Shaping a minibinder for a VCBS repeat-containing protein

How does a small helical protein grip a surface made largely of loops, where exposed aromatic and aliphatic side chains lie among polar groups? It has to cover the greasy parts while compensating any polar group that it cuts off from water. That is the problem posed by this site on the target, a VCBS repeat-containing protein from Bdelloidea.

Target sequence: MAQTTYSTDSGPFGMTVVDVNNDSKPDIIVTNLKSNTISVFLNIGNGRFTAQTTYSVGTSPNSVKVVDVNNDSKPDIIVSNVFDNNVGVLLNIGNGTFTAQTTYSTGAGPYNVVINDVNNDGKPDIIVPNSGSNNVGVLLNIGNGTFTSQTTYSTGIHPYSVEVIDVNKDG

Starting binder, 78 residues: QSREEEERIVERQRKRVEELLGKRLSEPAVAGIRFAFRFFAVRLPGNWKEAEELFYKAAEKNPEKMRAYLEAFERAAQ

Structure prediction before any mutation:
């Protein structure tokens, strides 16, 4: 019995495995560097997946995260568009289908994206290491899945990742 | 050694981008190239040839987006 393979667009780099259509089966989302798309493969059980559904994004998509950003209980996609110096947000409109991306400018080199509620307002925010700008950008969630322009915080050289922990809340 | 190999790759990438854009690149722009290479090399351990080739494909597919990417590094150096 041969293994089942699934075609992607060329050059996948980022991957996450998460249920996006509320069927309790983890789905697969990958970024496709060469085609500037993301692919969604919905899990239909028994180790089988649908053929990919693709969504256009920006240039050289890399980091992909899945989180509900507009409080509709449907996980949304956030992607870094490395050569566009922005992040894209694709809202889940139901059953694992997504809108076209809305983009938010970052600094240089947004190779990664981190999602956390950094101002304790119950809404997940976007944090980006701007590796080429030697800072971290924070885009605050306005409450409907849209975000502020970034506020930057200087770092050492070339941040590739950031971890958000609650260093002040214990006080 | 691997730092020297990285610089040889980045120099090849610089030359290709200068050819595509018809202009010389500033040192902050070259830092943007180095950063892109390092990022891809981390994700392709043991295959720096593929990391280099992915850069070429991105640059060749859309040279004007590559220009804008590198210009962000130049602005950050201000």
């Amino acid at each position: 019995m041969a293994q089942t393979t699934y075609s992607t667009d060329s050059g996948p780099f980022g991957m996450t495995v998460v249920d996006v259509n509320n069927d309790s089966k983890p789905d697969i989302i990958v970024t496709n560097l060469k085609s500037n798309t993301i692919s969604v493969f919905l899990n239909i059980g028994n180790g089988r997946f649908t053929a990919q559904t693709t969504y256009s994004v920006g240039t050289s998509p890399n980091s992909v995260k899945v989180v509900d950003v507009n409080n509709d209980s449907k996980p949304d996609i956030i992607v870094s568009n490395v050569f566009d110096n922005n992040v894209g947000v694709l809202l889940n409109i139901g059953n694992g289908t997504f809108t076209a991306q809305t983009t938010y400018s970052t600094g240089a080199g947004p190779y990664n994206v981190v999602i956390n509620d950094v101002n304790n307002d119950g809404k997940p925010d976007i944090i980006v290491p701007n590796s080429g700008s030697n800072n971290v950008g924070v885009l605050l969630n306005i409450g409907n899945g849209t975000f502020t322009s970034q506020t930057t915080y200087s770092t050492g050289i070339h941040p590739y990742s950031v971890e958000v922990i609650d260093v002040n809340k214990d006080g | 050694q691997s730092r020297e190999e990285e610089e040889r790759i980045v120099e090849r990438q610089r030359k290709r981008v200068e050819e595509l854009l018809g202009k010389r690149l500033s040192e902050p722009a070259v830092a943007g190239i180095r950063f892109a290479f390092r990022f891809f090399a981390v994700r392709l351990p043991g295959n720096w040839k593929e990391a280099e080739e992915l850069f070429y494909k991105a640059a060749e597919k859309n040279p004007e987006k590559m220009r804008a990417y590198l210009e962000a590094f130049e602005r950050a150096a201000q």

Every structure and every change in binding described here is computed, not measured. Each round is compared with the baseline, the best design so far, which is initially the starting binder.

Round 1. Does p.Lys61Glu make the binder weaker?

Prediction: No, binding is essentially unchanged. Binder Lys61, in helix 3, only grazes target Asn36, and glutamate finds no lasting partner, so there is probably little to lose. Elsewhere, binder Phe35 gains contact with target Gly109. The baseline stays.

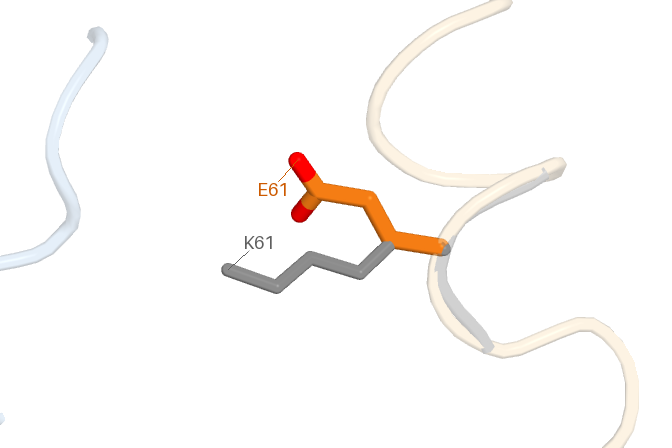
The p.Lys61Glu site with the old binder laid onto the new pose, old side chain gray and new orange; target residues, blue in close-ups, are too distant to appear. Each close-up shows one of several predicted models, with close polar atoms joined by dashes; the text follows the consensus of the predictions, so the two can differ.

Round 2. Consider p.Arg38Tyr. Does it raise, lower or preserve binding?

Prediction: It lowers it. Binder Arg38, in helix 2, has no steady partner on the target, and the tyrosine variant cannot be placed reliably, so contacts do not explain the loss. Arginine stays.

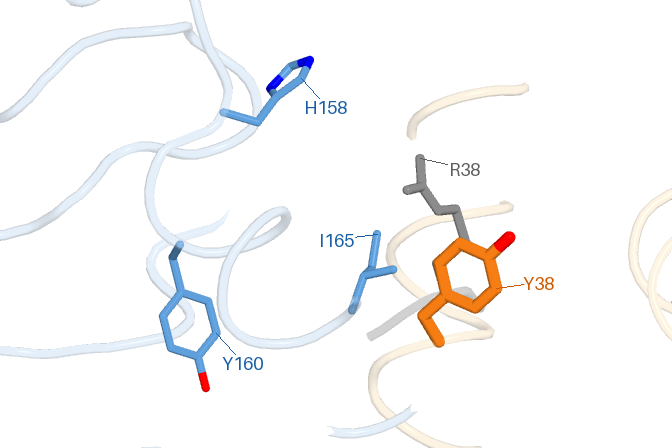
The p.Arg38Tyr site with target His158, Tyr160 and Ile165.

Round 3. If p.Lys61Asp were adopted, would it be worth keeping?

Prediction: Not especially; binding barely changes. Like glutamate, aspartate gives up the faint touch on target Asn36 and makes no stable contact. Charge at this binder position seems to matter little, and the baseline keeps lysine.

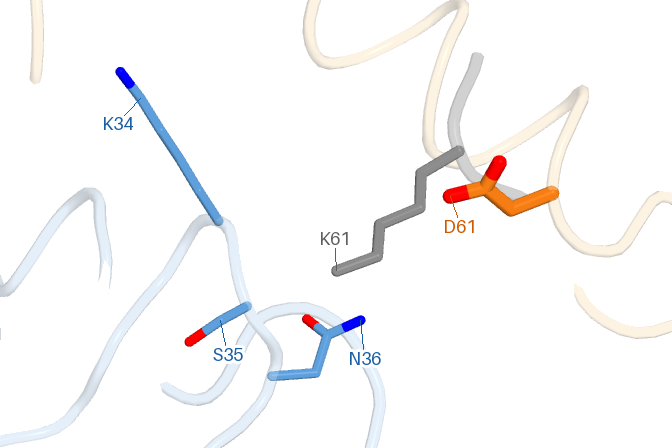
The p.Lys61Asp site with target Lys34, Ser35 and Asn36.

Round 4. Does p.Phe40Tyr weaken binding?

Prediction: No, it strengthens it. Binder Phe40, in helix 2, rests against target Leu33 and Phe83. Tyrosine keeps that packing and adds a hydrogen bond to target Ser60, so its hydroxyl plausibly suits the polar edge of a greasy patch. The pose also shifts, and binder Phe35 meets target Gly109. This variant becomes the baseline.

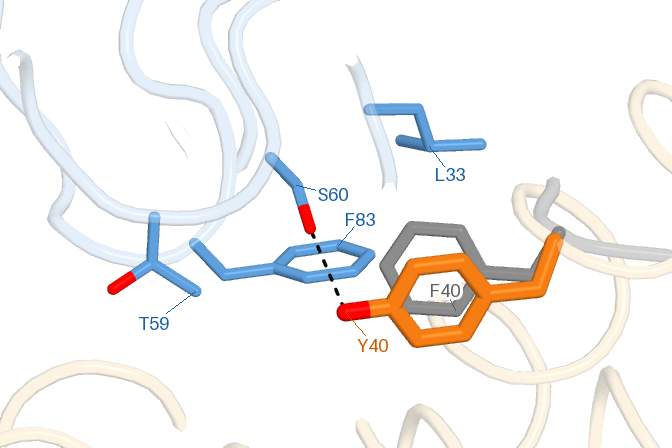
The p.Phe40Tyr site, with the old binder laid onto the new pose, beside target Leu33, Thr59, Ser60 and Phe83.

Round 5. Consider p.Arg43Val. Does binding rise, fall or hold?

Prediction: It falls sharply. Binder Arg43, in helix 2, lies against target Phe13, Leu33 and Tyr111 and hydrogen-bonds to Asn62 and Tyr111. The variant has no trustworthy pose, but a short, nonpolar valine presumably cannot replace arginine's reach or its hydrogen bond donors. The baseline stands.

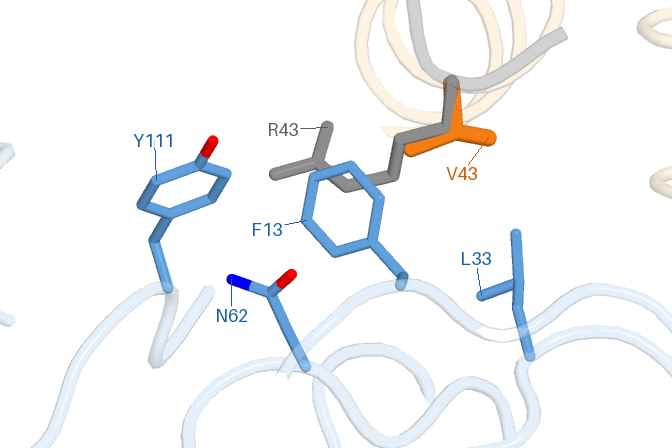
The p.Arg43Val site with target Phe13, Leu33, Asn62 and Tyr111.

Round 6. Would p.Pro45Gly be worth keeping for binding?

Prediction: Not especially; binding stays about level. Neither residue at this binder loop position holds on to the target. Binder Arg43 trades its hydrogen bond to target Tyr111 for one to the Pro61 backbone, and binder Leu44 and Leu54 pick up target Leu33, without evident net benefit. Proline remains.

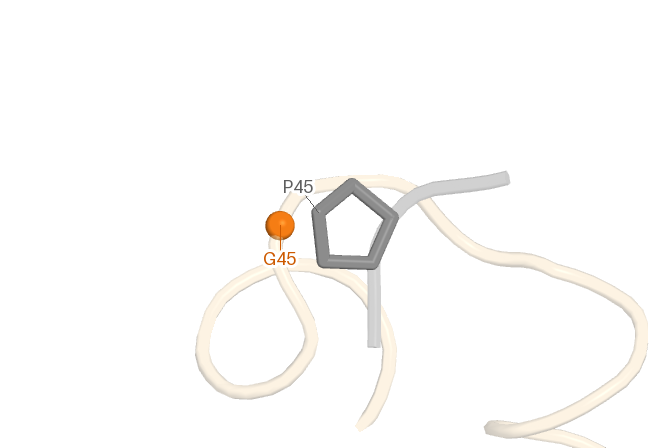
The p.Pro45Gly site, with no target residue near enough to draw.

Round 7. Does p.Phe39Val/p.Ala58Val make a weaker binder?

Prediction: No, a much stronger one. In helix 2, binder Phe39 spreads across target Leu33, Ser60, Asn62, Val82, Phe83 and Tyr111, whereas valine keeps only Tyr111. In helix 3, binder Ala58 just brushes target Thr59, whereas valine reaches Phe83.

Binder Arg43 now hydrogen-bonds to the side chain and backbone of target Thr31 and drops its bond to Tyr111. Binder Phe35 gains target Val82, while binder Lys65 loses its packing against target Asp84. Less bulk at 39 may let the arginine settle while more at 58 covers an aromatic ring, but neither mutation is tested alone. Both enter the baseline.

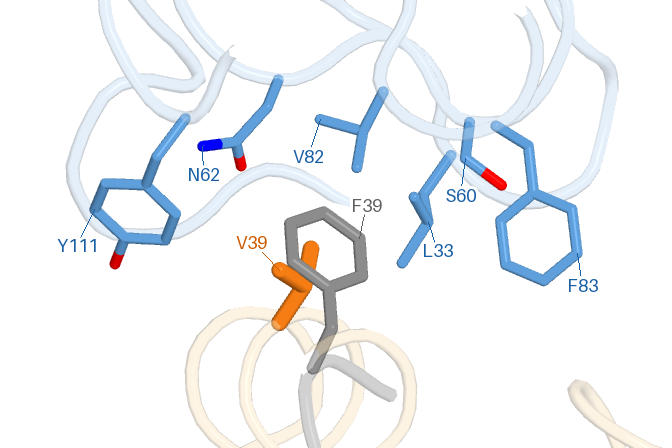
The p.Phe39Val site with target Leu33, Ser60, Asn62, Val82, Phe83 and Tyr111.

Round 8. Consider p.Phe35Met. Does it raise, lower or preserve binding?

Prediction: It lowers it. Binder Phe35, in helix 2, covers target Val82, Gly109, Tyr111 and Ser131, while methionine retains only Tyr111 and Ser131. A broad, rigid ring probably fits this patch better than a flexible chain. Phenylalanine is retained.

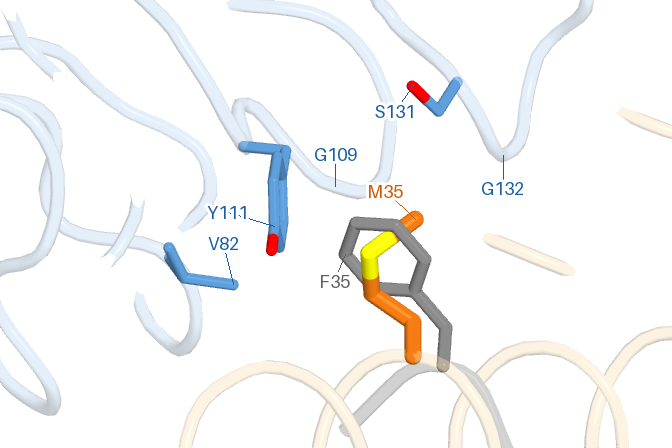
The p.Phe35Met site with target Val82, Gly109, Tyr111, Ser131 and Gly132.

Round 9. If p.Arg43Glu/p.Phe73Tyr were adopted, would it be worth keeping?

Prediction: No, binding declines steeply. Binder Arg43 hydrogen-bonds to the backbone of target Thr31 and Pro61 and to the Thr31 and Asn62 side chains. Glutamate merely leans on target Phe13 and Leu33. In helix 4, binder Tyr73 keeps phenylalanine's contacts with target Ala108 and Gly132, while binder Lys65 leaves target Thr59. The lost hydrogen bonds are the likelier cause, though a cost from tyrosine cannot be excluded. Neither mutation is kept.

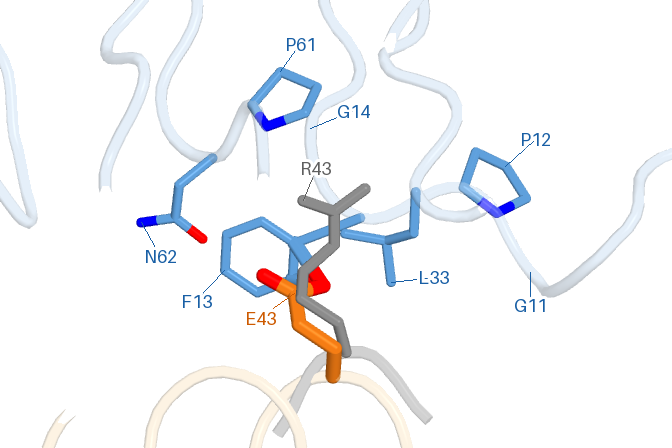
The p.Arg43Glu site with target residues including Phe13, Leu33, Pro61 and Asn62.

Round 10. Does p.Arg43Lys make the binder weaker?

Prediction: Yes, weaker. Lysine keeps the positive charge but only rests on target Phe13, with none of arginine's hydrogen bonds. Binder Tyr40 also goes from bonding with target Ser60 to simply touching it, and contacts shuffle around target Thr59 and Asp84. Charge alone appears insufficient: arginine's flat guanidinium group can donate hydrogen bonds across a wider span. The baseline is unchanged.

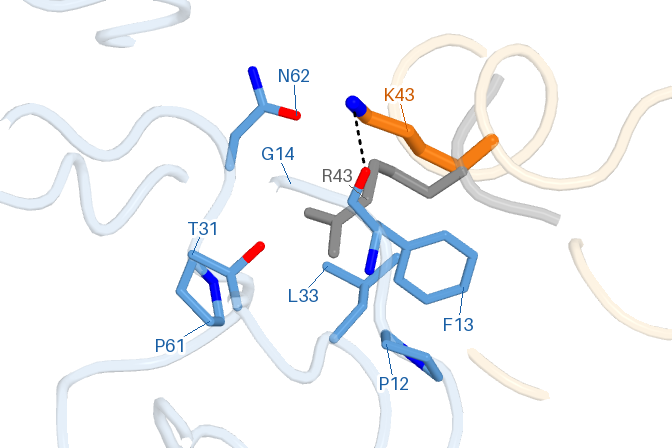
The p.Arg43Lys site with target residues including Phe13, Thr31, Pro61 and Asn62.

Round 11. Consider p.Met66Leu. Does binding rise, fall or hold?

Prediction: It rises greatly. In binder helix 4, both methionine and leucine sit against target Phe83, so the visible changes lie nearby. Binder Lys65 moves from target Thr59 to Phe83, binder Val58 gains Thr59, and binder Tyr40 shifts its packing from Phe83 to Ser60. The branched, less flexible leucine may organize this cluster, although the contacts do not clearly account for so large a gain. Leu66 joins the baseline.

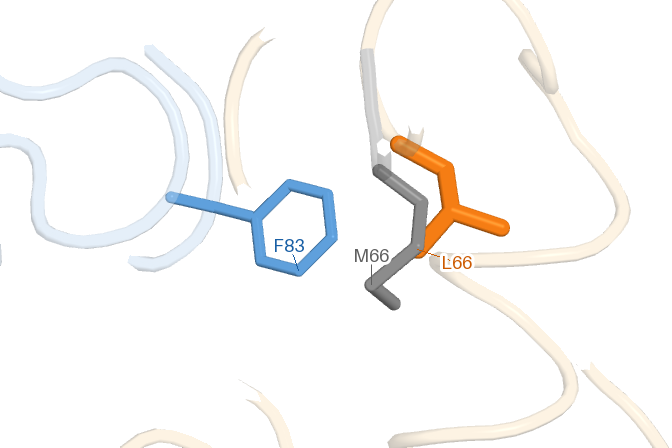
The p.Met66Leu site with target Phe83.

Round 12. Would p.Leu44Ile/p.Tyr69Thr be worth adopting?

Prediction: No, binding drops heavily. Binder Leu44, in a loop, lies along target Lys34, which isoleucine scarcely reaches. Binder Tyr69, in helix 4, presses on target Phe83, while threonine only skims Phe83 and Asn85. Binder Lys65 and Leu66 also lose Phe83, though Tyr40 regains it, and binder Val58 loses target Thr59. Looser packing around Phe83 is a plausible cause, but the two mutations' effects cannot be separated. Both are set aside.

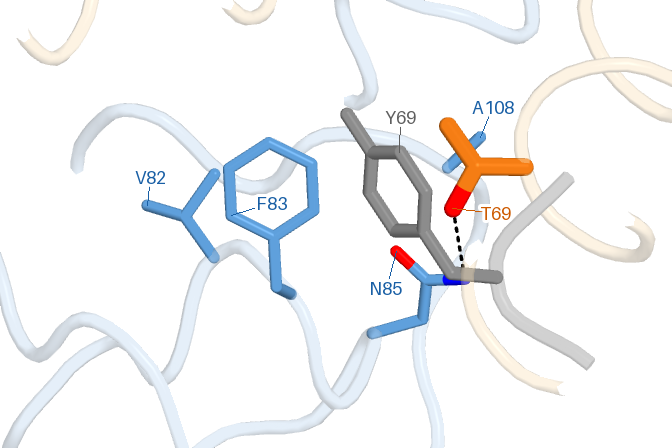
The p.Tyr69Thr site with target Val82, Phe83, Asn85 and Ala108.

Round 13. Does p.Val42Glu weaken binding?

Prediction: No, binding is about the same. Binder Val42, in helix 2, touches target Phe13, and glutamate instead hydrogen-bonds to target Tyr111. The polar contact may roughly repay the lost nonpolar one. The baseline keeps valine.

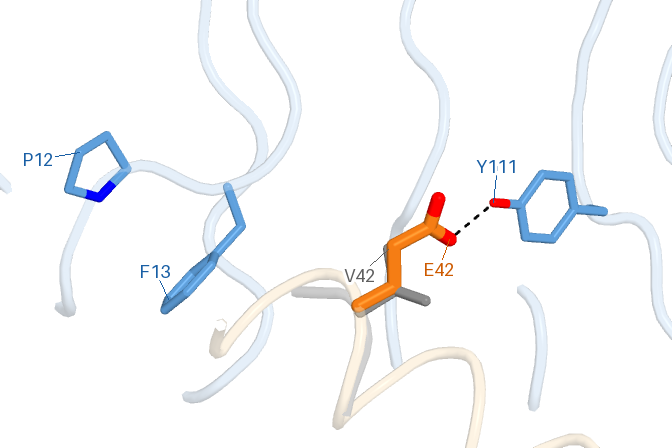
The p.Val42Glu site with target Pro12, Phe13 and Tyr111.

Round 14. Consider p.Phe73Leu. Does it raise, lower or preserve binding?

Prediction: It lowers it severely. Binder Phe73 lies over target Ala108 and Gly132, small residues that leave room for a ring close to the backbone. Tyrosine keeps those contacts in round 9, and leucine may lack the necessary flat face, but its pose is too uncertain to tell. Phenylalanine stays.

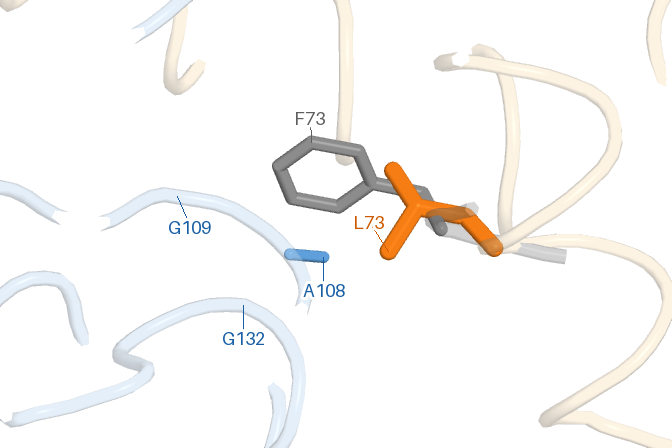
The p.Phe73Leu variant laid onto the earlier design's pose, with target Ala108, Gly109 and Gly132.

Round 15. If p.Arg38Phe were adopted, would it be worth keeping?

Prediction: No, binding declines greatly. Binder Arg38 now has a glancing contact with target Tyr160. Phenylalanine settles against target Val164 instead, and binder Val58 loses target Thr59. Together with round 2, this suggests that aromatic rings suit the position poorly, although the contacts do not show why. The mutation is dropped.

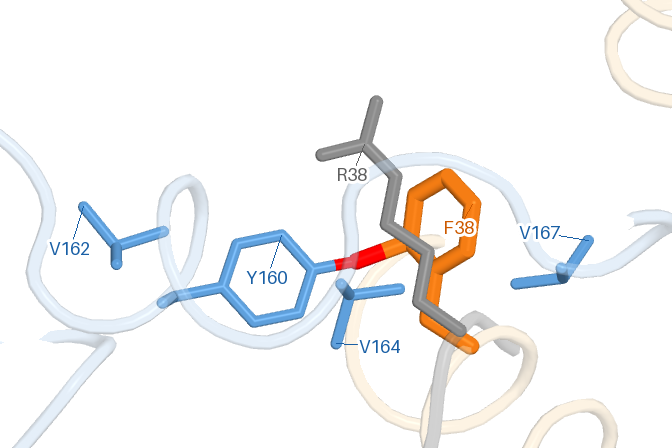
The p.Arg38Phe site with target Tyr160, Val162, Val164 and Val167.

The best design overall is the baseline from round 11, carrying p.Phe39Val/p.Phe40Tyr/p.Ala58Val/p.Met66Leu. It is predicted to bind far better than the start, and its interface is modelled with confidence.

Final sequence: QSREEEERIVERQRKRVEELLGKRLSEPAVAGIRFAFRVYAVRLPGNWKEAEELFYKVAEKNPEKLRAYLEAFERAAQ

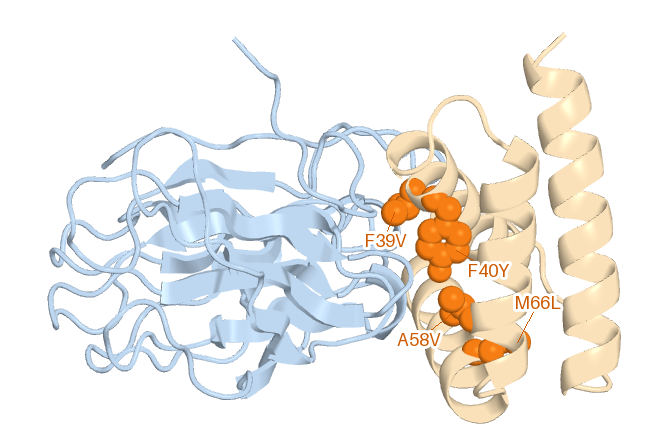
The final complex, with the target pale blue, the binder pale orange and side chains that differ from the start as orange spheres.

What does this target want? The predictions favor arginine at binder position 43, hydrogen-bonding to target Thr31, Asn62 and the Pro61 backbone, and tyrosine at 40, joining target Leu33 and Ser60. They favor phenylalanine at binder positions 35 and 73, the first over target Val82, Gly109, Tyr111 and Ser131, the second over Ala108 and Gly132. Around target Phe83 they favor the largely nonpolar binder cluster of Val58, Leu66 and Tyr69, with Val58 supported only in combination with a compact Val39.

Binder positions 42, 45 and 61 tolerate the substitutions tried. The predictions argue against replacing Arg43, even with lysine, exchanging the rings at 35 or 73 for nonaromatic chains, putting an aromatic residue at 38, or pairing isoleucine at 44 with threonine at 69.